The site on the alkaline-shock protein of Anaerobacillus poses a mixed chemical problem. It presents a strand whose backbone offers hydrogen bonds, flanked by aromatic side chains and by nonpolar patches on neighbouring helices, so a partner must deal with polar and greasy surfaces side by side. The partner here is a 72-residue minibinder. Every binding outcome below is computed from the interface of a predicted structure, and neither structures nor outcomes are measured.

Target sequence: MLKKGLEYGTVYIFDEVIKLITKVAITEIEGVESSSSLIKGNFFKTLKGNYRSINVNCESCDSVCVDVTVGIYYGKNIPQVIKELQEAIKNHIEIFTGFQVEEINVLVNEIIIEE

Starting binder sequence: QNLLEILDEAEREAHEILKKKGYKPPNFEIKIYVEDGPISIEFEVENENEGIEEVKEIMEEAAKRIKELLKQ

Predicted complex (target, then binder):
């Protein structure tokens, strides 16, 4: 939970809002899979839940740390995609909320190959 | 304009209205979370000022503007 004191009150932003903004940012980067939803025989991955994940840290301060776990499709330049993800997530959070992003960590847990 | 700027403006406007009407201006607590829609915005005003229509209108307009930001 993020917290910012203003002159006449306090604003609290719950982690799920930051996760939503992060999801939107990820959709702008081609070749990235961020969901664990049921798709054609991936039932067990979906039942385990969060093998794709978005976690928000630094709860009691006015800065944001986000950890994401994503899959990347085969043939993408993985270091470049990671850089683009970090930039997009940082920019979306800062532009929408006004909070400062301290770090964005990206873990690639799958290289996705389609037939 | 970002979420903090919208809320800062709303809090300042609500504070001035309450002060003009002779109320003790409160500390506003604004909670932004996810519930049934994309986001939900909850405004908490300390006891004495609950139910002031002008304050409600200010906060409702701020909430509308924040939800519009998210849709872009």
């Amino acid at each position: 939970m993020l917290k910012k004191g203003l002159e006449y009150g306090t604003v609290y932003i719950f982690d799920e809002v930051i996760k939503l903004i992060t999801k939107v940012a990820i959709t702008e980067i081609e070749g990235v899979e961020s969901s664990s939803s049921l798709i054609k025989g991936n039932f067990f991955k979906t039942l385990k839940g969060n093998y794709r994940s978005i976690n928000v840290n630094c709860e009691s301060c006015d800065s944001v740390c986000v950890d994401v776990t994503v899959g990347i499709y085969y043939g993408k330049n993985i270091p470049q995609v990671i850089k683009e993800l970090q930039e997009a997530i940082k920019n979306h959070i800062e532009i929408f909320t006004g909070f400062q992003v301290e770090e964005i960590n990206v873990l690639v847990n799958e290289i996705i190959i389609e037939e | 304009q970002n979420l903090l700027e919208i809320l800062d403006e709303a809090e300042r406007e609500a504070h001035e209205i309450l002060k003009k009407k002779g109320y003790k201006p409160p500390n506003f607590e604004i909670k932004i979370y996810v519930e049934d829609g994309p986001i939900s915005i909850e405004f908490e005003v300390e006891n004495e000022n609950e139910g002031i229509e002008e304050v409600k209108e200010i906060m409702e307009e701020a909430a509308k503007r924040i939800k519009e930001l998210l849709k872009q």

In the starting model, the binder's first strand pairs with the target backbone from Tyr8 to Phe14. Its first helix runs from target Phe96 and Thr97 to the loop bearing target Tyr8, and its second helix also reaches target Phe96. Each mutant is made from and compared with the reference, the best design so far, which is initially the starting design. Residues belong to the binder unless assigned to the target.

## Mutant 1

The variant with leucine 3 to lysine and isoleucine 66 to arginine is dropped, as it is predicted to bind far worse. In the first helix, Leu3 rests against target Ile13, Phe96 and Thr97, while Ile66 in the second grazes target Phe96. The mutant cannot be placed reliably. Positive charge beside this nonpolar patch is a plausible cause, though neither replacement is isolated.

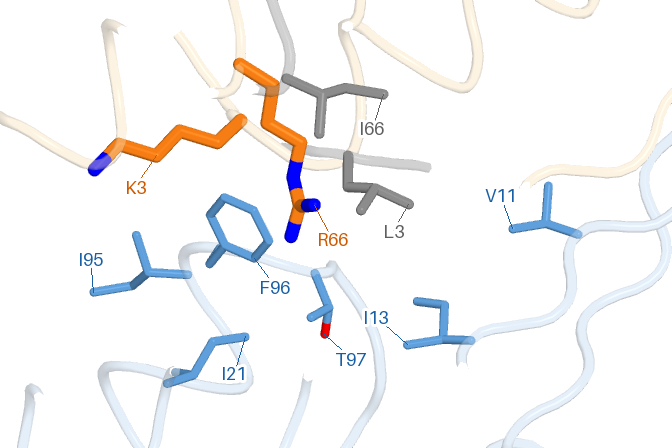
Leucine 3 to lysine and isoleucine 66 to arginine, overlaid on the reference pose near target Ile13, Phe96 and Thr97, with old side chains gray, new ones orange and target residues blue. Dashes in these pictures mark polar contacts in a single prediction; the text goes by what most predictions agree on, which may be fewer bonds.

## Mutant 2

With lysine 31 to glutamate and leucine 70 to phenylalanine, predicted binding trails that of the reference. On the first strand, Glu31 keeps the lysine's contacts with target Tyr12 and Phe14. In the second helix, position 70 shifts from target Phe96 to target Val17 and Ile21. Leu69 also loses target Phe96, and Glu11 its packing on target Gly9. These losses may matter, but cannot be assigned to either replacement.

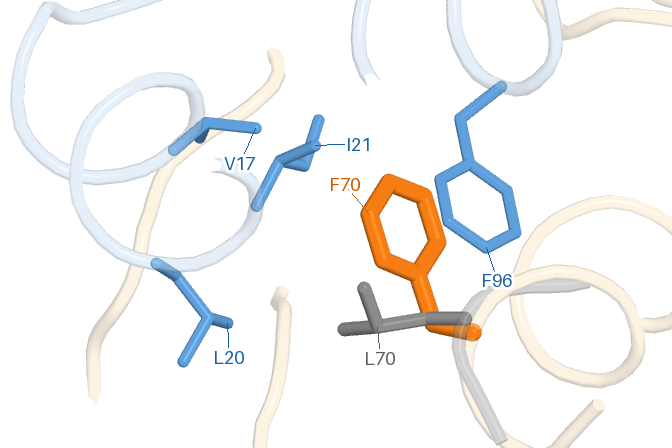
Leucine 70 to phenylalanine, beside target Val17, Leu20, Ile21 and Phe96.

## Mutant 3

The mutant carrying leucine 4 to lysine and histidine 15 to glutamate is modelled as a severely compromised binder. Both positions lie in the first helix, where Leu4 nestles among target Lys4, Val11, Gly98 and Phe99, and His15 meets target Tyr8. No dependable arrangement emerges for the mutant. Lys4 would bring charge to a largely nonpolar site beside a target lysine, although Glu15 may also contribute.

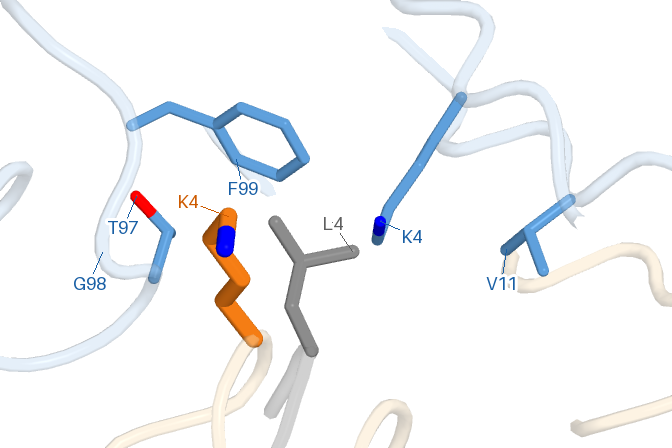
Leucine 4 to lysine, beside target Lys4, Val11 and Phe99.

## Mutant 4

The variant with tyrosine 33 to leucine and leucine 69 to tryptophan is predicted to bind worse and is discarded. Strand position 33 still touches target Phe14, and helix position 69 still touches target Phe96, but Ile39 in the second strand loses target Val17. Either the missing aromatic ring or the bulk of tryptophan could loosen the fit.

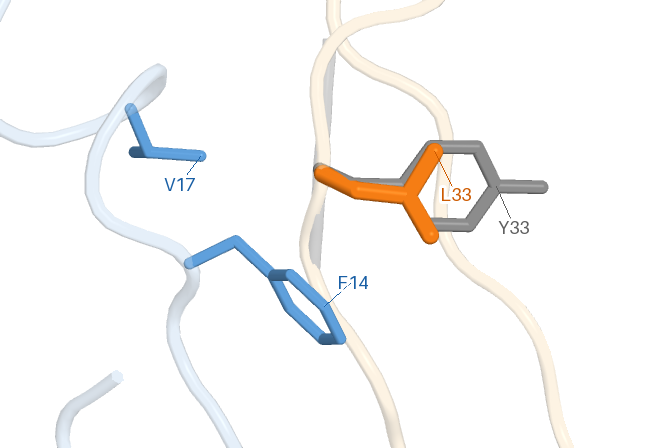
Tyrosine 33 to leucine, beside target Phe14 and Val17.

## Mutant 5

With lysine 31 to alanine and isoleucine 66 to valine, computed binding resembles that of the reference, which is retained. Ala31 only brushes target Tyr12 and Phe14, where lysine lies against both, and Val66 gives up a marginal contact with target Phe96. Asn2 gains target Phe96, while Glu11, Glu29 and Ile39 each lose some packing. Neither original side chain appears essential.

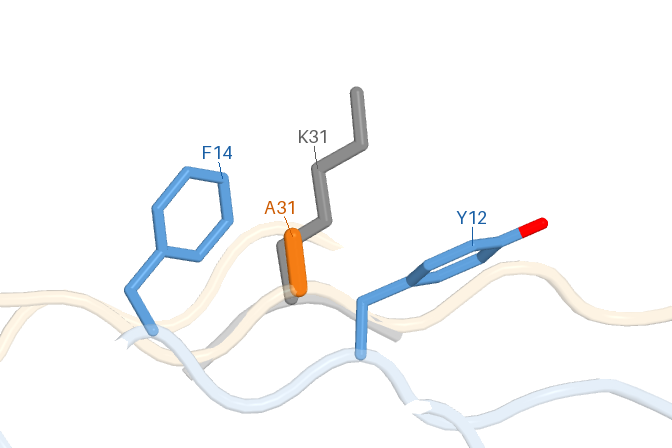
Lysine 31 to alanine, beside target Tyr12 and Phe14.

## Mutant 6

The mutant carrying phenylalanine 28 to glutamate and isoleucine 30 to phenylalanine behaves in prediction as a much weaker binder. In the reference, these strand residues form backbone hydrogen bonds with target Tyr8, Thr10 and Tyr12, and Phe28 also leans on target Tyr8. The mutant has no well-defined binding mode. Exchanging a ring for a charge while adding bulk nearby may disrupt the paired strand.

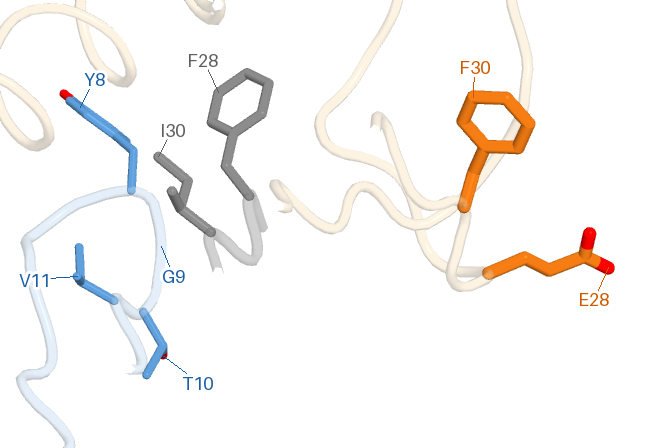
Phenylalanine 28 to glutamate and isoleucine 30 to phenylalanine, overlaid on the reference pose near target Tyr8 to Val11.

## Mutant 7

The variant with proline 38 to isoleucine and leucine 70 to phenylalanine is predicted to bind better and becomes the reference. In the second strand, Pro38 grazes target Leu20; Ile38 makes no persistent contact, but its neighbour Ile39 now reaches that leucine. Where Leu70 meets target Phe96, Phe70 extends to target Val17 and Ile21. Glu11 exchanges packing on target Gly9 for target Leu6.

Fuller coverage of the nonpolar target helix probably explains the gain. Phe70 makes the same contacts in mutant 2, however, so the outcome also depends on the accompanying replacement.

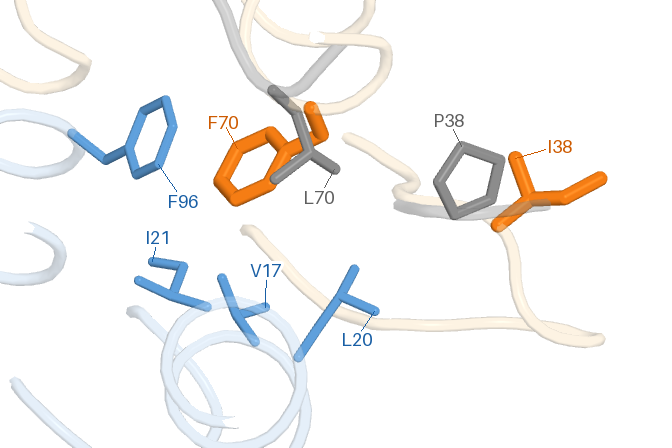
Proline 38 to isoleucine and leucine 70 to phenylalanine, with target Val17, Leu20, Ile21 and Phe96.

## Mutant 8

With histidine 15 to alanine and tyrosine 33 to phenylalanine, predicted binding surpasses that of the reference, and both replacements are carried forward. Ala15 retains contact with target Tyr8, which loop residue Pro26 now also touches. Phe33 stays against target Phe14. The smaller alanine may let the loop close around the target tyrosine, and shedding a hydroxyl may suit the contact between rings, but the two effects are not separated.

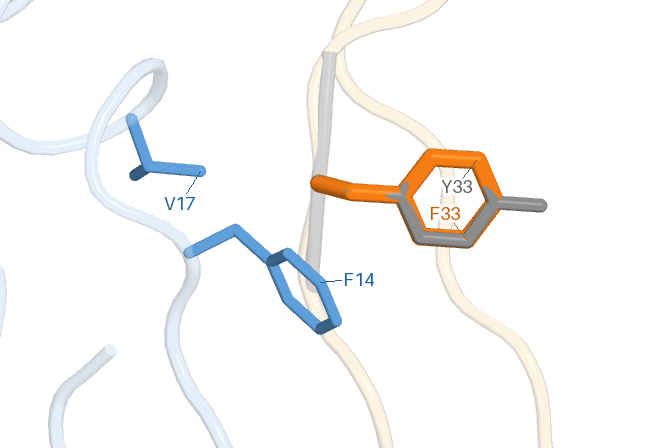
Tyrosine 33 to phenylalanine, beside target Phe14 and Val17.

## Mutant 9

The mutant carrying asparagine 2 to tryptophan and isoleucine 32 to tyrosine is modelled as a greatly impaired binder. Near the N terminus, position 2 moves from target Thr97 and Gly98 to target Glu94 and Ile95. Tyr32 preserves the strand pairing and contact with target Ile13, but trades target Val17 for Val11. Leu4 loses its backbone bond to target Thr97, and Phe70 loses target Val17, suggesting that added bulk unseats the binder.

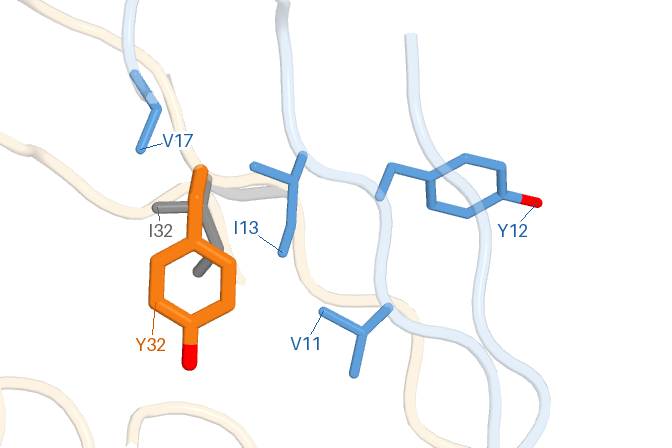
Isoleucine 32 to tyrosine, beside target Val11, Tyr12, Ile13 and Val17.

## Mutant 10

The variant with glutamate 11 to leucine and asparagine 27 to alanine brings no predicted gain or loss, so the reference stands. In the first helix, Leu11 keeps target Tyr8 but loses target Leu6, and loop position 27 remains peripheral. A new hydrogen bond from Lys19 to target Tyr8 may offset the packing that Pro26 and Phe28 lose there.

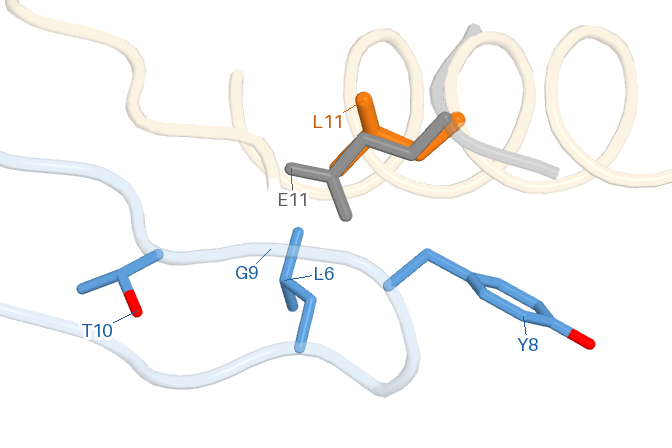
Glutamate 11 to leucine, beside target Leu6 and Tyr8.

## Mutant 11

With phenylalanine 33 to tyrosine and isoleucine 66 to valine, expected binding is close to that of the reference, and neither is adopted. Either ring meets target Phe14, and neither residue at 66 holds a target contact. Glu11 loses target Leu6 and Ile32 loses target Ile13 without evident cost. Tolerance of the restored hydroxyl hints that Ala15 matters more in mutant 8, though Val66 clouds the comparison.

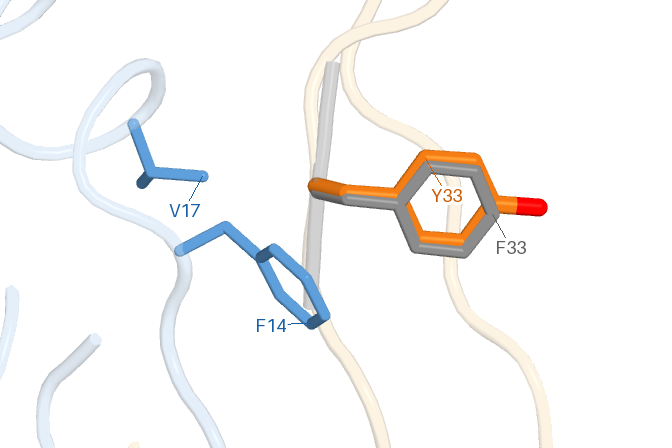
Phenylalanine 33 to tyrosine, beside target Phe14 and Val17.

## Mutant 12

The mutant carrying glutamate 11 to arginine and isoleucine 39 to leucine is computed to be a far poorer binder. Arg11 keeps target Leu6 but loses target Tyr8, and the adjacent Arg12 loses its salt bridge to target Glu7. Leu39 keeps target Val17 but releases target Leu20. New contacts from Phe70 to that leucine and Leu69 to target Phe96 do not compensate. Charge reversal may disturb the grip on the target loop, or altered branching may spoil the helical packing.

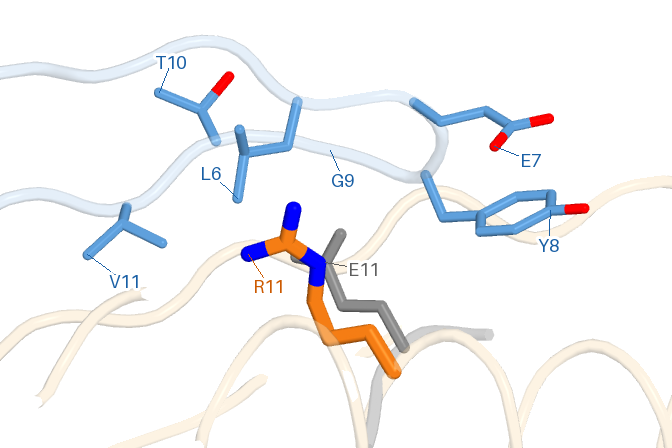
Glutamate 11 to arginine, beside target Leu6, Glu7 and Tyr8.

## Mutant 13

The variant with asparagine 2 to serine and lysine 31 to leucine neither gains nor loses in predicted binding, leaving the reference unchanged. Ser2 retains target Thr97 but not Gly98, and Leu31 retains target Phe14 but not Tyr12. Ile30 gains target Val11, while Phe28 stops packing against target Tyr8. Both replaced positions seem permissive.

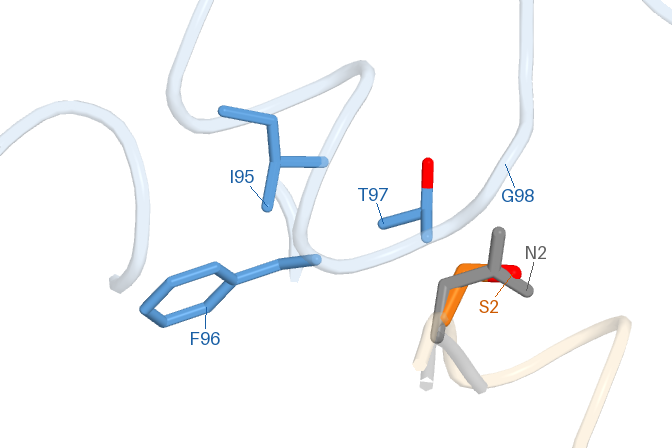
Asparagine 2 to serine, beside target Ile95 to Gly98.

## Mutant 14

With leucine 3 to serine and leucine 4 to tyrosine, modelled binding is similar to that of the reference, which is kept. Ser3 gives up target Ile13 and Thr97, but keeps its backbone bond to target Phe96 and adds packing and another hydrogen bond there. Tyr4 leaves target Val11 and Thr97 to Phe99, lying against target Lys4 and Leu6 and bonding to the backbone of target Gly5. Amid other contact shifts, the new hydrogen bonds may compensate for lost nonpolar packing.

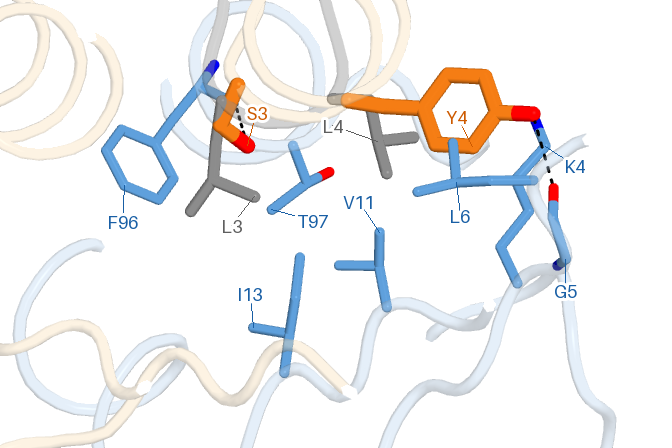
Leucine 3 to serine and leucine 4 to tyrosine, with target Lys4, Gly5, Leu6 and Phe96.

## Mutant 15

The mutant carrying lysine 31 to leucine and isoleucine 32 to asparagine behaves in prediction as a badly compromised binder. The strand pairing slips by two residues: Asn32 bonds to target Thr10 and Tyr12 instead of Tyr12 and Phe14, and touches target Val11 instead of Ile13 and Val17. Position 31 moves from target Tyr12 and Phe14 to Thr10. Because Leu31 is tolerated in mutant 13, loss of the nonpolar anchor at 32 is the likelier cause.

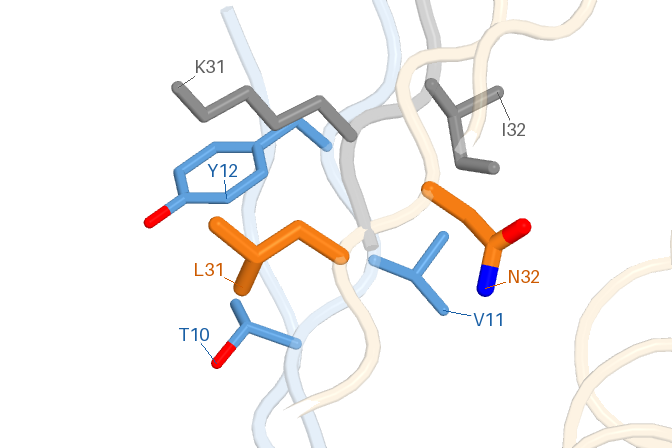
Lysine 31 to leucine and isoleucine 32 to asparagine, with the reference overlaid on the new pose near target Thr10, Val11 and Tyr12.

## Mutant 16

The variant with leucine 7 to methionine and isoleucine 30 to asparagine is predicted to bind about as well as the reference and is not retained. In the first helix, Met7 keeps target Val11 and adds target Leu6, which Glu11 loses. Asn30 preserves the bonds to target Thr10 and Tyr12. Their reliance on backbone atoms probably explains why asparagine is accepted here.

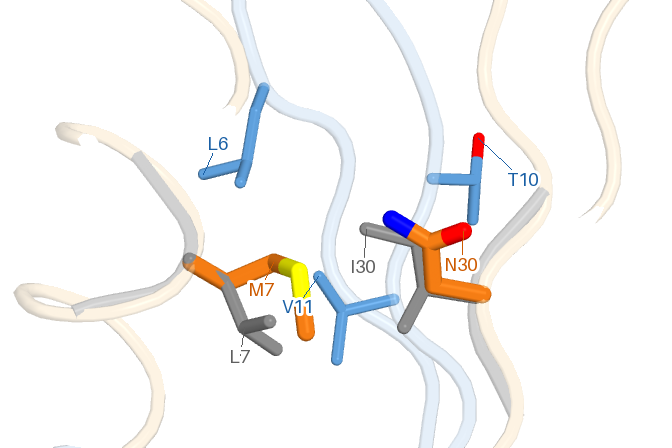
Leucine 7 to methionine and isoleucine 30 to asparagine, with target Leu6, Thr10 and Val11.

## The resulting design

Mutant 8 is the best design and is predicted to bind better than the start. It carries histidine 15 to alanine, tyrosine 33 to phenylalanine, proline 38 to isoleucine and leucine 70 to phenylalanine.

Final binder sequence: QNLLEILDEAEREAAEILKKKGYKPPNFEIKIFVEDGIISIEFEVENENEGIEEVKEIMEEAAKRIKELFKQ

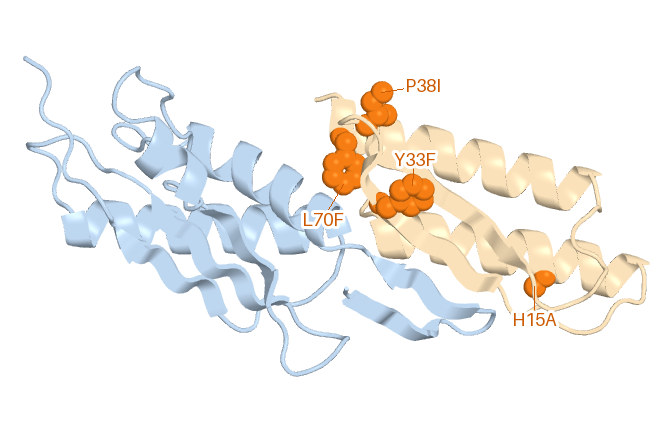
The final complex, with the target pale blue, the binder pale orange and side chains that differ from the start as orange spheres.

Because all replacements come in pairs, preferences at single positions are inferences. The predictions favor a strand paired with the target through positions 28, 30 and 32, with a branched nonpolar side chain at 32 against target Ile13 and Val17. They also favor aromatic rings at 28 and 33, facing target Tyr8 and Phe14, and nonpolar cover of target Val17, Leu20 and Ile21 by Ile39 and Phe70, accompanied by Ile38. At the target loop, the preferred arrangement has a small residue at 15 and Arg12 paired with target Glu7.

Positions 3 and 4 accept either leucines or the hydrogen-bonding pair of serine and tyrosine, and position 31 accepts lysine, alanine or leucine. The predictions argue against positive charge at 3, 4, 11 or 66, negative charge at 15, 28 or 31, large rings at 2, 30, 32 or 69, leucine at 33 or 39, and a small polar side chain at 32.